# Editing a nanobody against a CARD domain-containing protein

The target is a CARD domain-containing protein from Percomorphaceae: ESLLSSVRTQFVKDVSEPVLNQLLDKILQQVVINQEEMVSARGKTRADRARVVIDMVRRKGTEASSVLIDGLCQLDPHLSRTLNLMCSRDVAQ

The starting nanobody, numbered sequentially along its chain: QLQLVESGGGLVQAGGSMRLSCAASRNIRDSIVGWHRQAPGKQRELVAKIFGGITTYADSVKGRFTISRDNTKNTVYLQMNSLKVEDTAVYYCAAQLWDSPEYYWGQGTQVTVSS

This is the structural model for those sequences.
Amino acid sequence: ESLLSSVRTQFVKDVSEPVLNQLLDKILQQVVINQEEMVSARGKTRADRARVVIDMVRRKGTEASSVLIDGLCQLDPHLSRTLNLMCSRDVAQ
Amino acid sequence: QLQLVESGGGLVQAGGSMRLSCAASRNIRDSIVGWHRQAPGKQRELVAKIFGGITTYADSVKGRFTISRDNTKNTVYLQMNSLKVEDTAVYYCAAQLWDSPEYYWGQGTQVTVSS
């Protein structure tokens, strides 16, 4: 079971719409997903979109997963810490 | 089960350089590997991370520290340049396995930067 599989339930539950949309933009920009996959994901409700995003990225491998994880670390440090993801950003202020 | 052993720490003058090594007991190619540090009385902080060929750094070390990986030796390095007294800390290697949610820590290596 992969790292992203282990955090899937909580990611889907807790990721916000704005963070999720920004994650989609990052993974499209980094060519992790193609336009067809982006259009398919955008057509779903927040929870289903989150499921589609994490599952697509997990299946594409470690570099794809790194882009998602680093994006989440940047966009939602609190969720990333809750998911026990290793983030390089300083979250202690 | 994964064992991580840090080495390369010691005493260095400010402005100097040092390279830390983190040797893994097995293949860590697909793992998230990070260098953390903890100064006395402070919280442990991640200073550099490498995963899937992508590296990221804390703002306090950008441009001075470089993380790299040698998969043939199962080893991750931290090259530290332009060291400052505030870089003094115990440096820990940590790995989060890609194929499970497990987190592993080394025992740490002391880096002391003198003025």
């Amino acid at each position: 079971e992969s790292l992203l599989s282990s955090v899937r339930t909580q990611f889907v539950k807790d990721v916000s719409e704005p963070v999720l949309n920004q994650l989609l933009d990052k993974i499209l920009q980094q060519v992790v997903i193609n336009q067809e996959e982006m259009v398919s994901a955008r057509g779903k409700t927040r929870a289903d979109r989150a499921r589609v995003v994490i599952d697509m990225v997990r299946r594409k491998g470690t570099e794809a997963s790194s882009v998602l994880i680093d994006g989440l670390c940047q966009l939602d440090p609190h969720l990333s810490r809750t998911l026990n993801l290793m983030c390089s950003r300083d979250v202690a202020q | 089960q994964l064992q991580l052993v840090e080495s390369g720490g010691g005493l260095v003058q400010a402005g100097g350089s040092m390279r830390l090594s983190c040797a893994a007991s097995r293949n860590i190619r697909d793992s998230i590997v990070g260098w953390h540090r903890q100064a006395p009385g402070k919280q442990r902080e991640l200073v550099a991370k490498i995963f899937g060929g992508i590296t990221t750094y804390a703002d306090s070390v950008k441009g001075r520290f470089t993380i790299s990986r040698d998969n043939t030796k199962n080893t991750v390095y931290l090259q530290m340049n332009s060291l400052k007294v505030e870089d003094t800390a115990v440096y820990y290697c940590a790995a989060q396995l890609w194929d499970s949610p497990e987190y592993y820590w080394g025992q740490g290596t002391q880096v002391t930067v003198s003025s």

Every structure and binding outcome here comes from computation, and none has been measured.

## K49L and Q96D

What happens with leucine at position 49 in the binder's CDR2 and aspartate at 96 in CDR3?

Prediction: The mutant badly underperforms the starting design in silico. Originally, Lys49 forms a salt bridge with target Asp70 and a hydrogen bond to the Met86 backbone, while Gln96 rests on target Leu3 and bonds to the Asn84 backbone. The mutant cannot be placed reliably, perhaps because neither new side chain can donate those bonds. The start remains the working design.

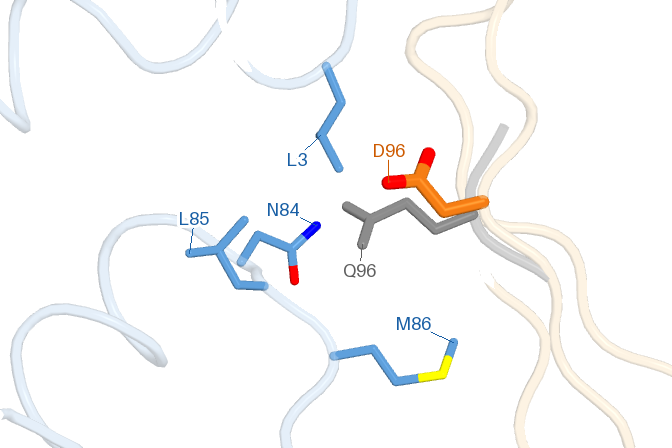
Q96D overlaid on the earlier pose, with the old side chain gray, the new one orange, and target Leu3, Asn84, Leu85 and Met86 blue. Here and below, any dashes link polar atoms that lie close in one sampled model; the text follows the consensus of the predictions, so the two can differ.

## A58L and Q96M

How do two hydrophobic replacements, in CDR2 and CDR3, fare?

Prediction: The modelled interface deteriorates, and no dependable pose emerges. Binder Ala58 only grazes target Ser88, so the likelier cause is Met96, which resembles glutamine in length but lacks the amide that bonds to target Asn84.

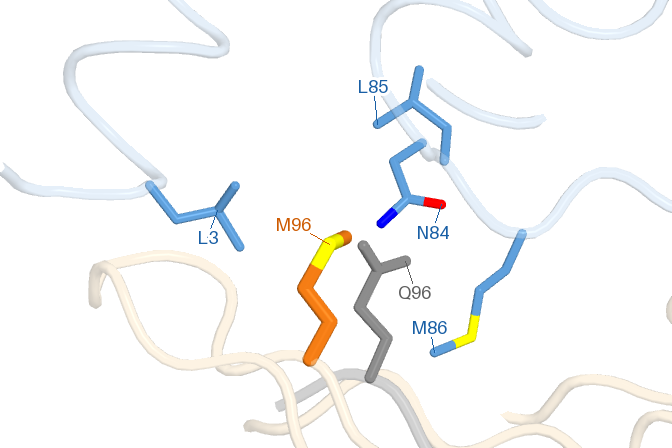
Q96M beside target Leu3, Asn84, Leu85 and Met86.

## A58Y and Y103V

What if CDR2 gains a tyrosine while CDR3 gives one up?

Prediction: Computed affinity decreases. Binder Tyr103 lies against target Asn84 and Met86, a surface that valine may be too short to cover. The mutant's placement is uncertain, and added bulk near target Ser88 could also contribute.

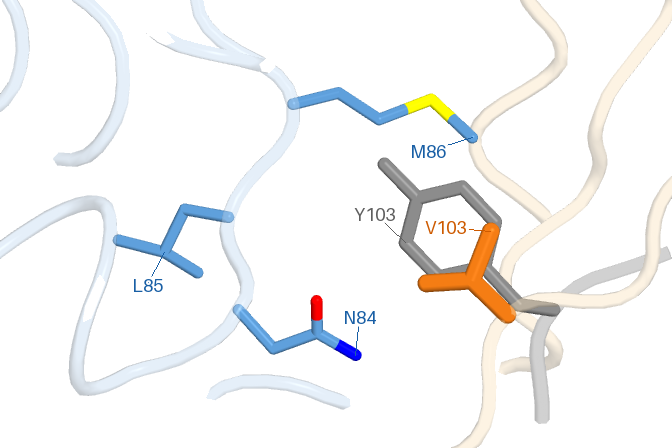
Y103V with target Asn84, Leu85 and Met86.

## Y57Q, A58T and A94W

How does the binder respond to two polar CDR2 replacements and a tryptophan in CDR3?

Prediction: It underperforms by a wide margin in silico, with no convincing pose. Binder Tyr57 and Ala58 only brush target Ser88, and Ala94 just reaches target Met86. Tryptophan may crowd that methionine, though the edits cannot be separated.

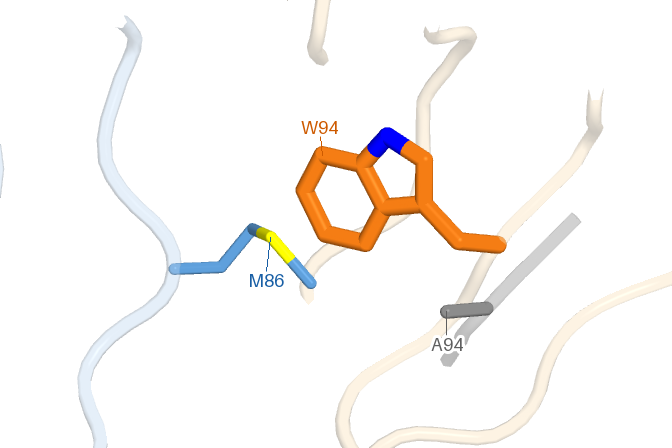
A94W next to target Met86.

## I32M, F51K and I54N

What follows from methionine in CDR1 and two polar side chains in CDR2?

Prediction: The modelled interface deteriorates. Binder Ile32 contacts target Met86, Phe51 covers target Thr62, Ser65, Ser66 and Ile69, and Ile54 skims the same helix. The new contacts are unresolved, but burying a lysine charge where the ring sits could be costly.

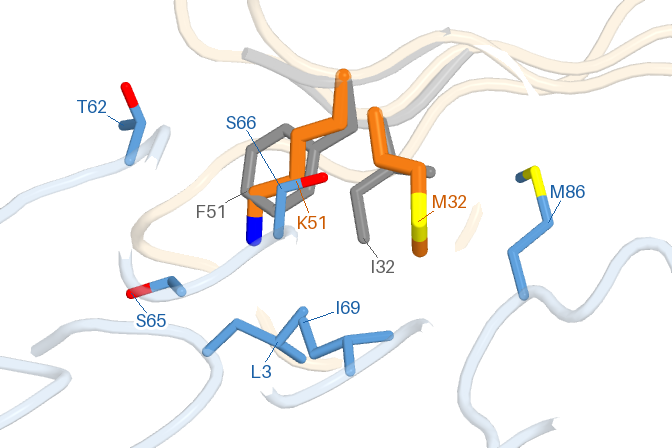
F51K and I32M overlaid on the earlier pose, near target Thr62, Ser66, Ile69 and Met86.

## K49L, Q96W and D99R

What does leucine in CDR2 do alongside tryptophan and arginine in CDR3?

Prediction: Expected affinity decreases sharply, and the binder finds no clear position. Leu49 cannot keep the salt bridge to target Asp70, and Trp96 replaces the amide bonded to target Asn84. Those changes plausibly matter more than losing binder Asp99, which hardly meets target Glu1 and Ser2.

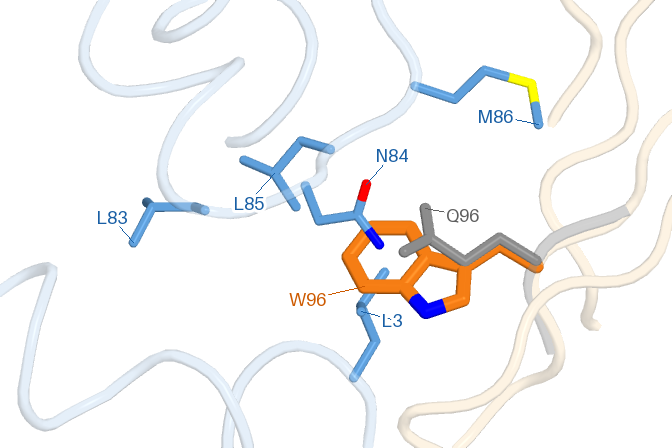
Q96W superimposed on the earlier pose, among target Leu3, Asn84 and Met86.

## G34Y and D99K

What comes of adding a ring in CDR1 and reversing a charge in CDR3?

Prediction: The mutant heavily underperforms in silico. Binder Gly34 sits at the edge of target Met86, and Asp99 lies near the target's N-terminus. Glycine may leave room that the methionine needs, although there is no reliable pose to confirm a clash.

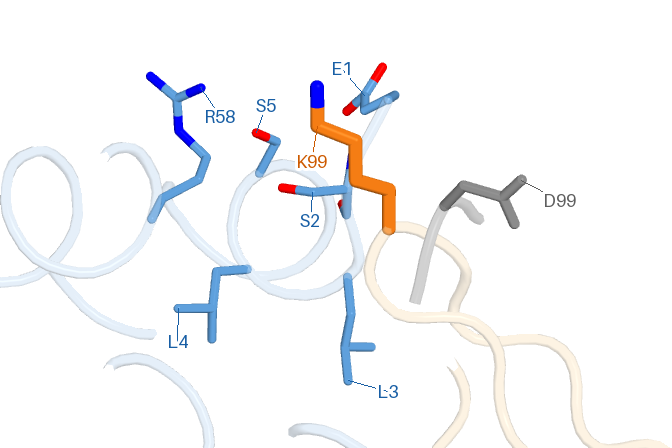
D99K overlaid on the earlier pose, near target Glu1 through Ser5 and Arg58.

## R29E, F51I and W98S

What if aromatic residues in CDR2 and CDR3 shrink while a CDR1 charge flips?

Prediction: Modelled affinity is about unchanged, so the edits are not kept. Ile51 retains only target Ser66 from phenylalanine's patch. Trp98 spreads across target Ser2, Leu3, Leu4, Thr62 and Ser65; serine covers less, but keeps the backbone bond to Leu3 and adds a hydrogen bond to the Glu1 backbone. Binder Gly53 also bonds to target Glu63, so polar gains may offset lost packing. Binder position 29 makes no lasting contact either way.

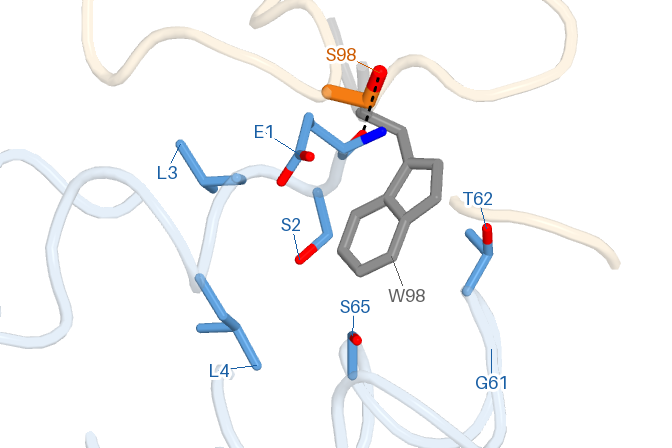
W98S with target Glu1, Ser2, Leu3, Thr62 and Ser65.

## D30G and V33I

How do two edits within CDR1 play out?

Prediction: The modelled interface deteriorates, leaving the pose in doubt. Binder Asp30 only grazes target Thr62, as Val33 does target Met86, so the contacts do not explain this result.

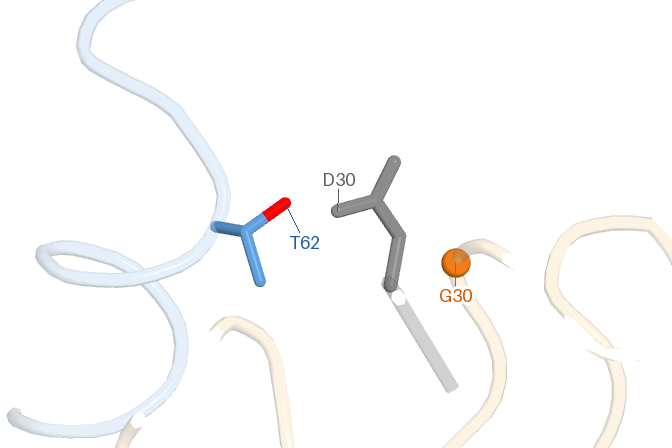
D30G beside target Thr62.

## G34V and A94L

What happens when small residues in CDR1 and CDR3 become branched hydrophobic ones?

Prediction: Computed affinity decreases steeply, and the mutant has no settled placement. Binder Gly34 and Ala94 both border target Met86. As with tyrosine and tryptophan at these positions, the larger side chains may take up the methionine's space.

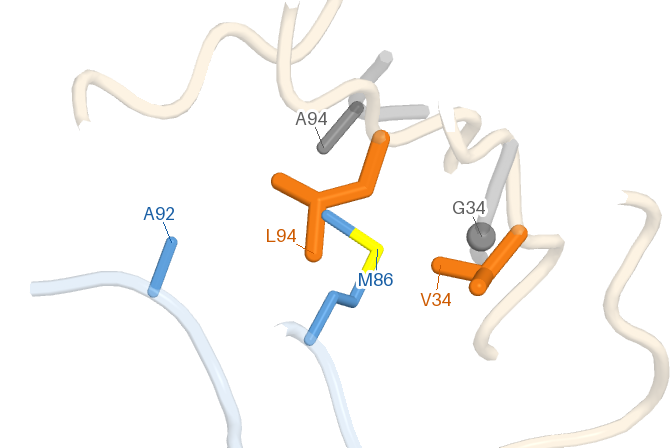
G34V and A94L with target Met86 and Ala92.

## F51I and W98G

What does isoleucine in CDR2 do when paired with glycine in CDR3?

Prediction: The mutant outperforms in silico and becomes the working design. Ile51 again rests on target Ser66, while Gly98 gives up tryptophan's broad packing and the backbone bond to target Leu3. Binder Gln96 and Pro101 also stop packing against target Leu3 and Ser6, respectively. These losses do not explain the gain, and neither edit can be credited alone.

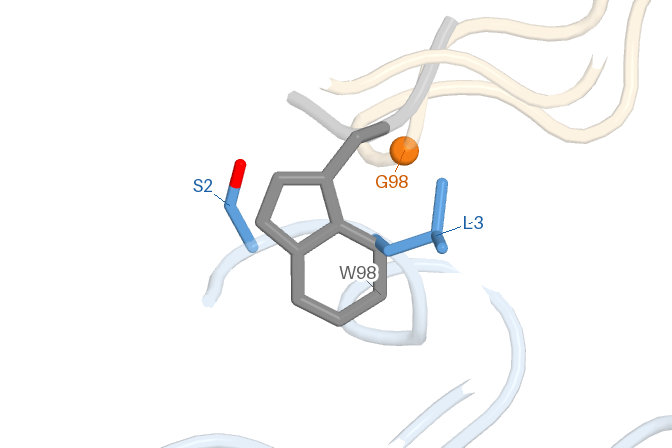
W98G near target Ser2 and Leu3, with the old binder overlaid on the new pose.

## I54L and S100D

How do a leucine in CDR2 and an acid in CDR3 affect the new working design?

Prediction: The modelled interface deteriorates severely, with no trustworthy pose. In the working design, Ile54 lies against target Glu63 and Ser66, and Ser100 brushes target Ser6. Leucine's different branching might fit the helix poorly, or aspartate might be costly to shield from water.

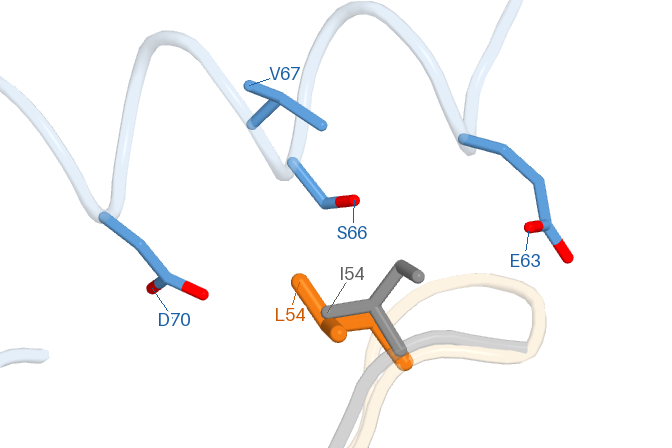
I54L facing target Glu63, Ser66, Val67 and Asp70.

## G52H, I54T and G98L

What results from histidine and threonine in CDR2, together with leucine in CDR3?

Prediction: Modelled affinity increases greatly, and all three edits enter the working design. His52 lies against target Thr62 and Glu63, where glycine scarcely reached Thr62, while Thr54 lets go of the helix. Leu98 contacts target Thr62, and its backbone regains the bond to Leu3.

The pose also shifts. Binder Ile32 trades target Leu3 for Ile69, Thr56 meets target Ser88, and Gln96 returns to target Leu3, while binder Pro101 and Tyr103 lose hydrogen bonds to target Asn84. Closer packing around Thr62 may drive the gain, but the credit belongs to the combination.

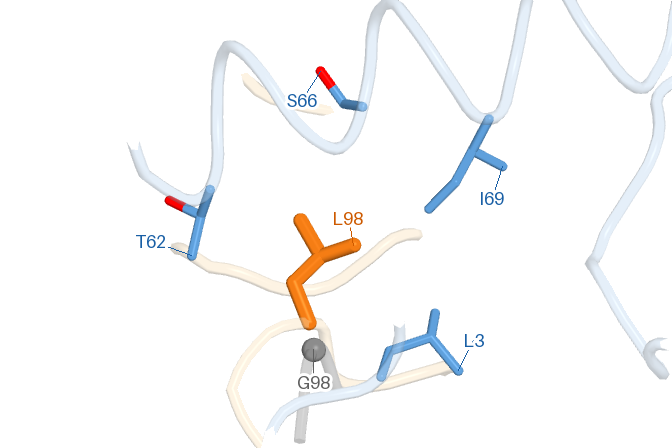
G98L with target Leu3, Thr62, Ser66 and Ile69, the old binder superimposed on the new pose.

## D30Y, H52G and L98K

What if CDR1 takes a tyrosine, CDR2 a glycine and CDR3 a lysine?

Prediction: The mutant greatly underperforms in silico. Binder Asp30, His52 and Leu98 all press against target Thr62, with Asp30 also hydrogen-bonding to it. None of the replacements keeps that grip, and the backbone bond to target Leu3 disappears. New contacts elsewhere, including binder Thr54 with target Ser66, apparently cannot compensate.

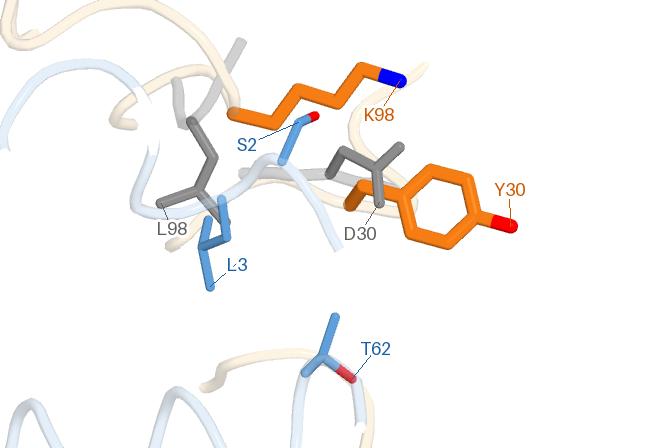
L98K and D30Y near target Ser2, Leu3 and Thr62, with the old binder overlaid on the new pose.

## S100L and P101N

How do two neighbouring CDR3 replacements fare?

Prediction: Expected affinity decreases. Leu100 stays as peripheral as serine, while Asn101 turns proline's faint contacts into hydrogen bonds with target Ser6 and the Glu1 backbone. Binder Glu45 also leaves the like-charged target Asp90. Both changes look helpful, so the contacts explain little, apart from binder Thr56 losing target Ser88.

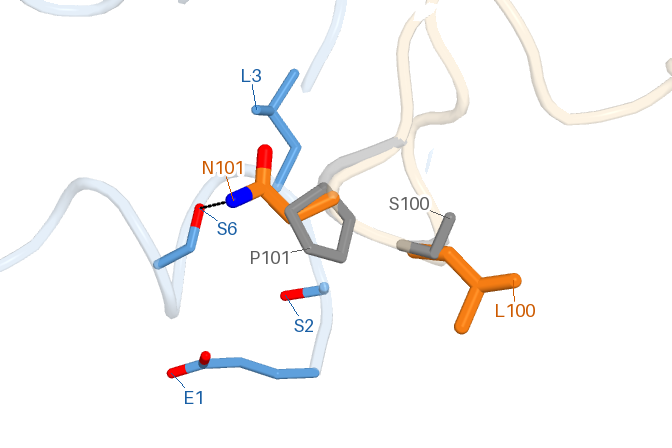
P101N and S100L with target Glu1, Ser2, Leu3 and Ser6.

## H52N and Q96W

What happens with asparagine in CDR2 and tryptophan in CDR3?

Prediction: The modelled interface deteriorates sharply, and the binder's position becomes uncertain. Gln96 in the working design nestles against target Leu3 and Leu85 and bonds to the backbones of Asn84 and Met86. A bulky indole probably cannot reproduce this, and Asn52 may cover target Thr62 and Glu63 less well than histidine.

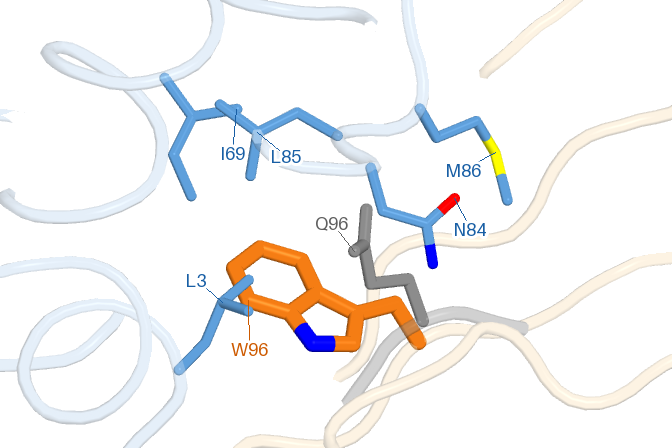
Q96W overlaid on the earlier pose, among target Leu3, Ile69, Asn84, Leu85 and Met86.

## P101V and Y103Q

What is the effect of valine and glutamine late in CDR3?

Prediction: Computed affinity decreases by a large margin. Val101, like proline, only skims the target's N-terminus. Gln103 bonds to the target Asn84 backbone but loses tyrosine's packing against Asn84 and Met86. Binder Ile32 also loses Met86, and Thr56 leaves target Ser88. A hydrogen bond seems a poor trade for covering the methionine.

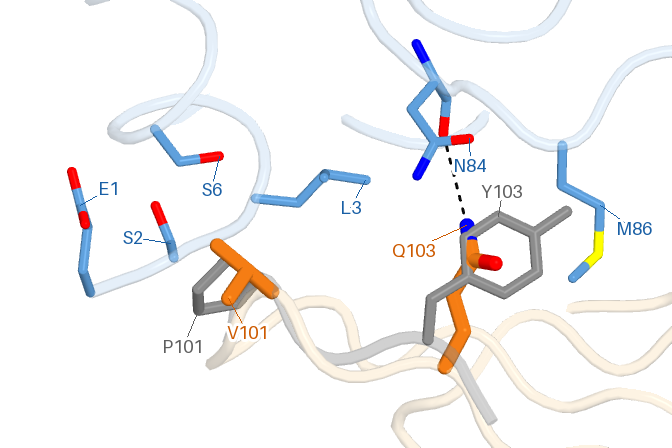
P101V and Y103Q with target Glu1, Ser2, Ser6, Asn84 and Met86.

## A58L and S100R

What do larger side chains do at these CDR2 and CDR3 positions?

Prediction: The mutant performs about equally in silico, and the working design stands. Leu58 lacks alanine's faint contact with target Ser88, and Arg100, like serine, only brushes target Glu1 through Leu3. Both probably have room toward solvent. Binder Glu45 moves away from target Asp90 with no evident benefit.

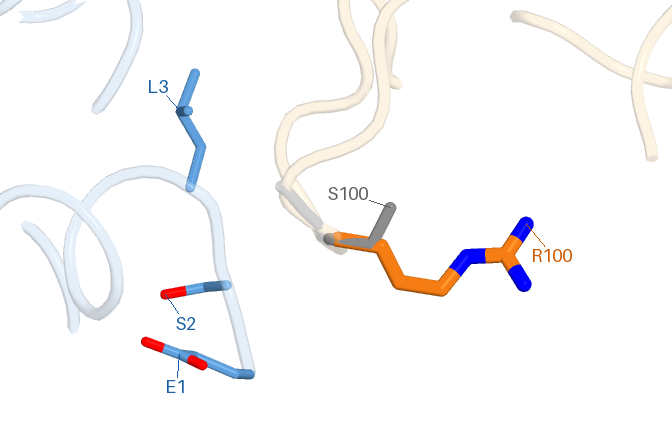
S100R near target Glu1, Ser2 and Leu3.

## I32R, Q96Y and S100Q

How does arginine in CDR1 combine with tyrosine and glutamine in CDR3?

Prediction: The mutant underperforms drastically in silico and cannot be placed with confidence. Arg32 brings a charge where isoleucine meets the hydrophobic target residues Ile69 and Met86, and Tyr96 removes the amide that bonds to the target backbone. Either seems a likelier cause than the edit at peripheral binder Ser100.

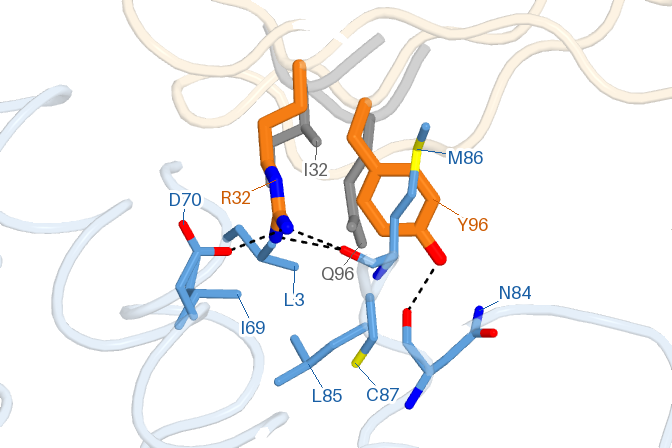
Q96Y and I32R overlaid on the earlier pose, near target Leu3, Ile69, Asp70, Asn84 and Met86.

## The resulting design: F51I, G52H, I54T and W98L

The best design comes from the G52H, I54T and G98L mutant, which inherits F51I. It far outperforms the start in silico, and its interface is confidently modelled.

Its sequence: QLQLVESGGGLVQAGGSMRLSCAASRNIRDSIVGWHRQAPGKQRELVAKIIHGTTTYADSVKGRFTISRDNTKNTVYLQMNSLKVEDTAVYYCAAQLLDSPEYYWGQGTQVTVSS

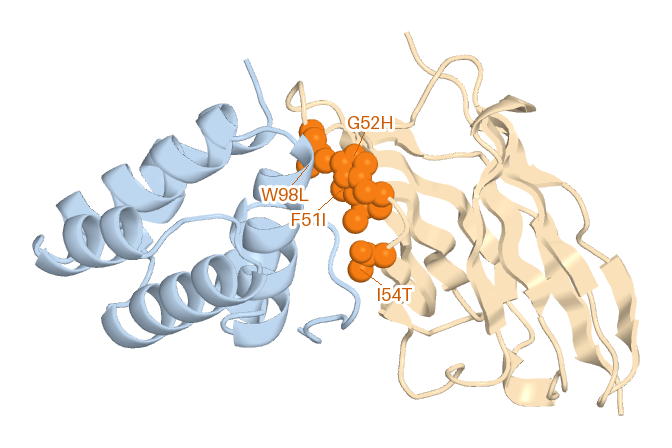
The final complex, with the target pale blue, the binder pale orange and side chains that differ from the start as orange spheres.

## What this target wants from a binder

The predictions favor a snug, largely hydrophobic enclosure for target Met86, built from binder Ile32, His36, Leu46 and Tyr103, with Gly34 and Ala94 kept small. They also favor polar partners for the nearby target backbone: Lys49, which additionally pairs with target Asp70, and Gln96. Every mutant replacing either one underperforms in silico, although always alongside other edits.

Around target Thr62, the favored combination is binder Asp30 for hydrogen bonding, His52 for ring packing and a medium-sized hydrophobic Leu98 whose backbone pairs with target Leu3. Binder Ile51 covers target Ser66, while positions 58 and 100 appear to carry little of the interface.

The predictions argue against bulk at binder positions 34 and 94, positive charge at 32, 51 or 98, and losing the ring at 103. Extra hydrogen bonds or a broader contact patch do not by themselves ensure higher predicted affinity.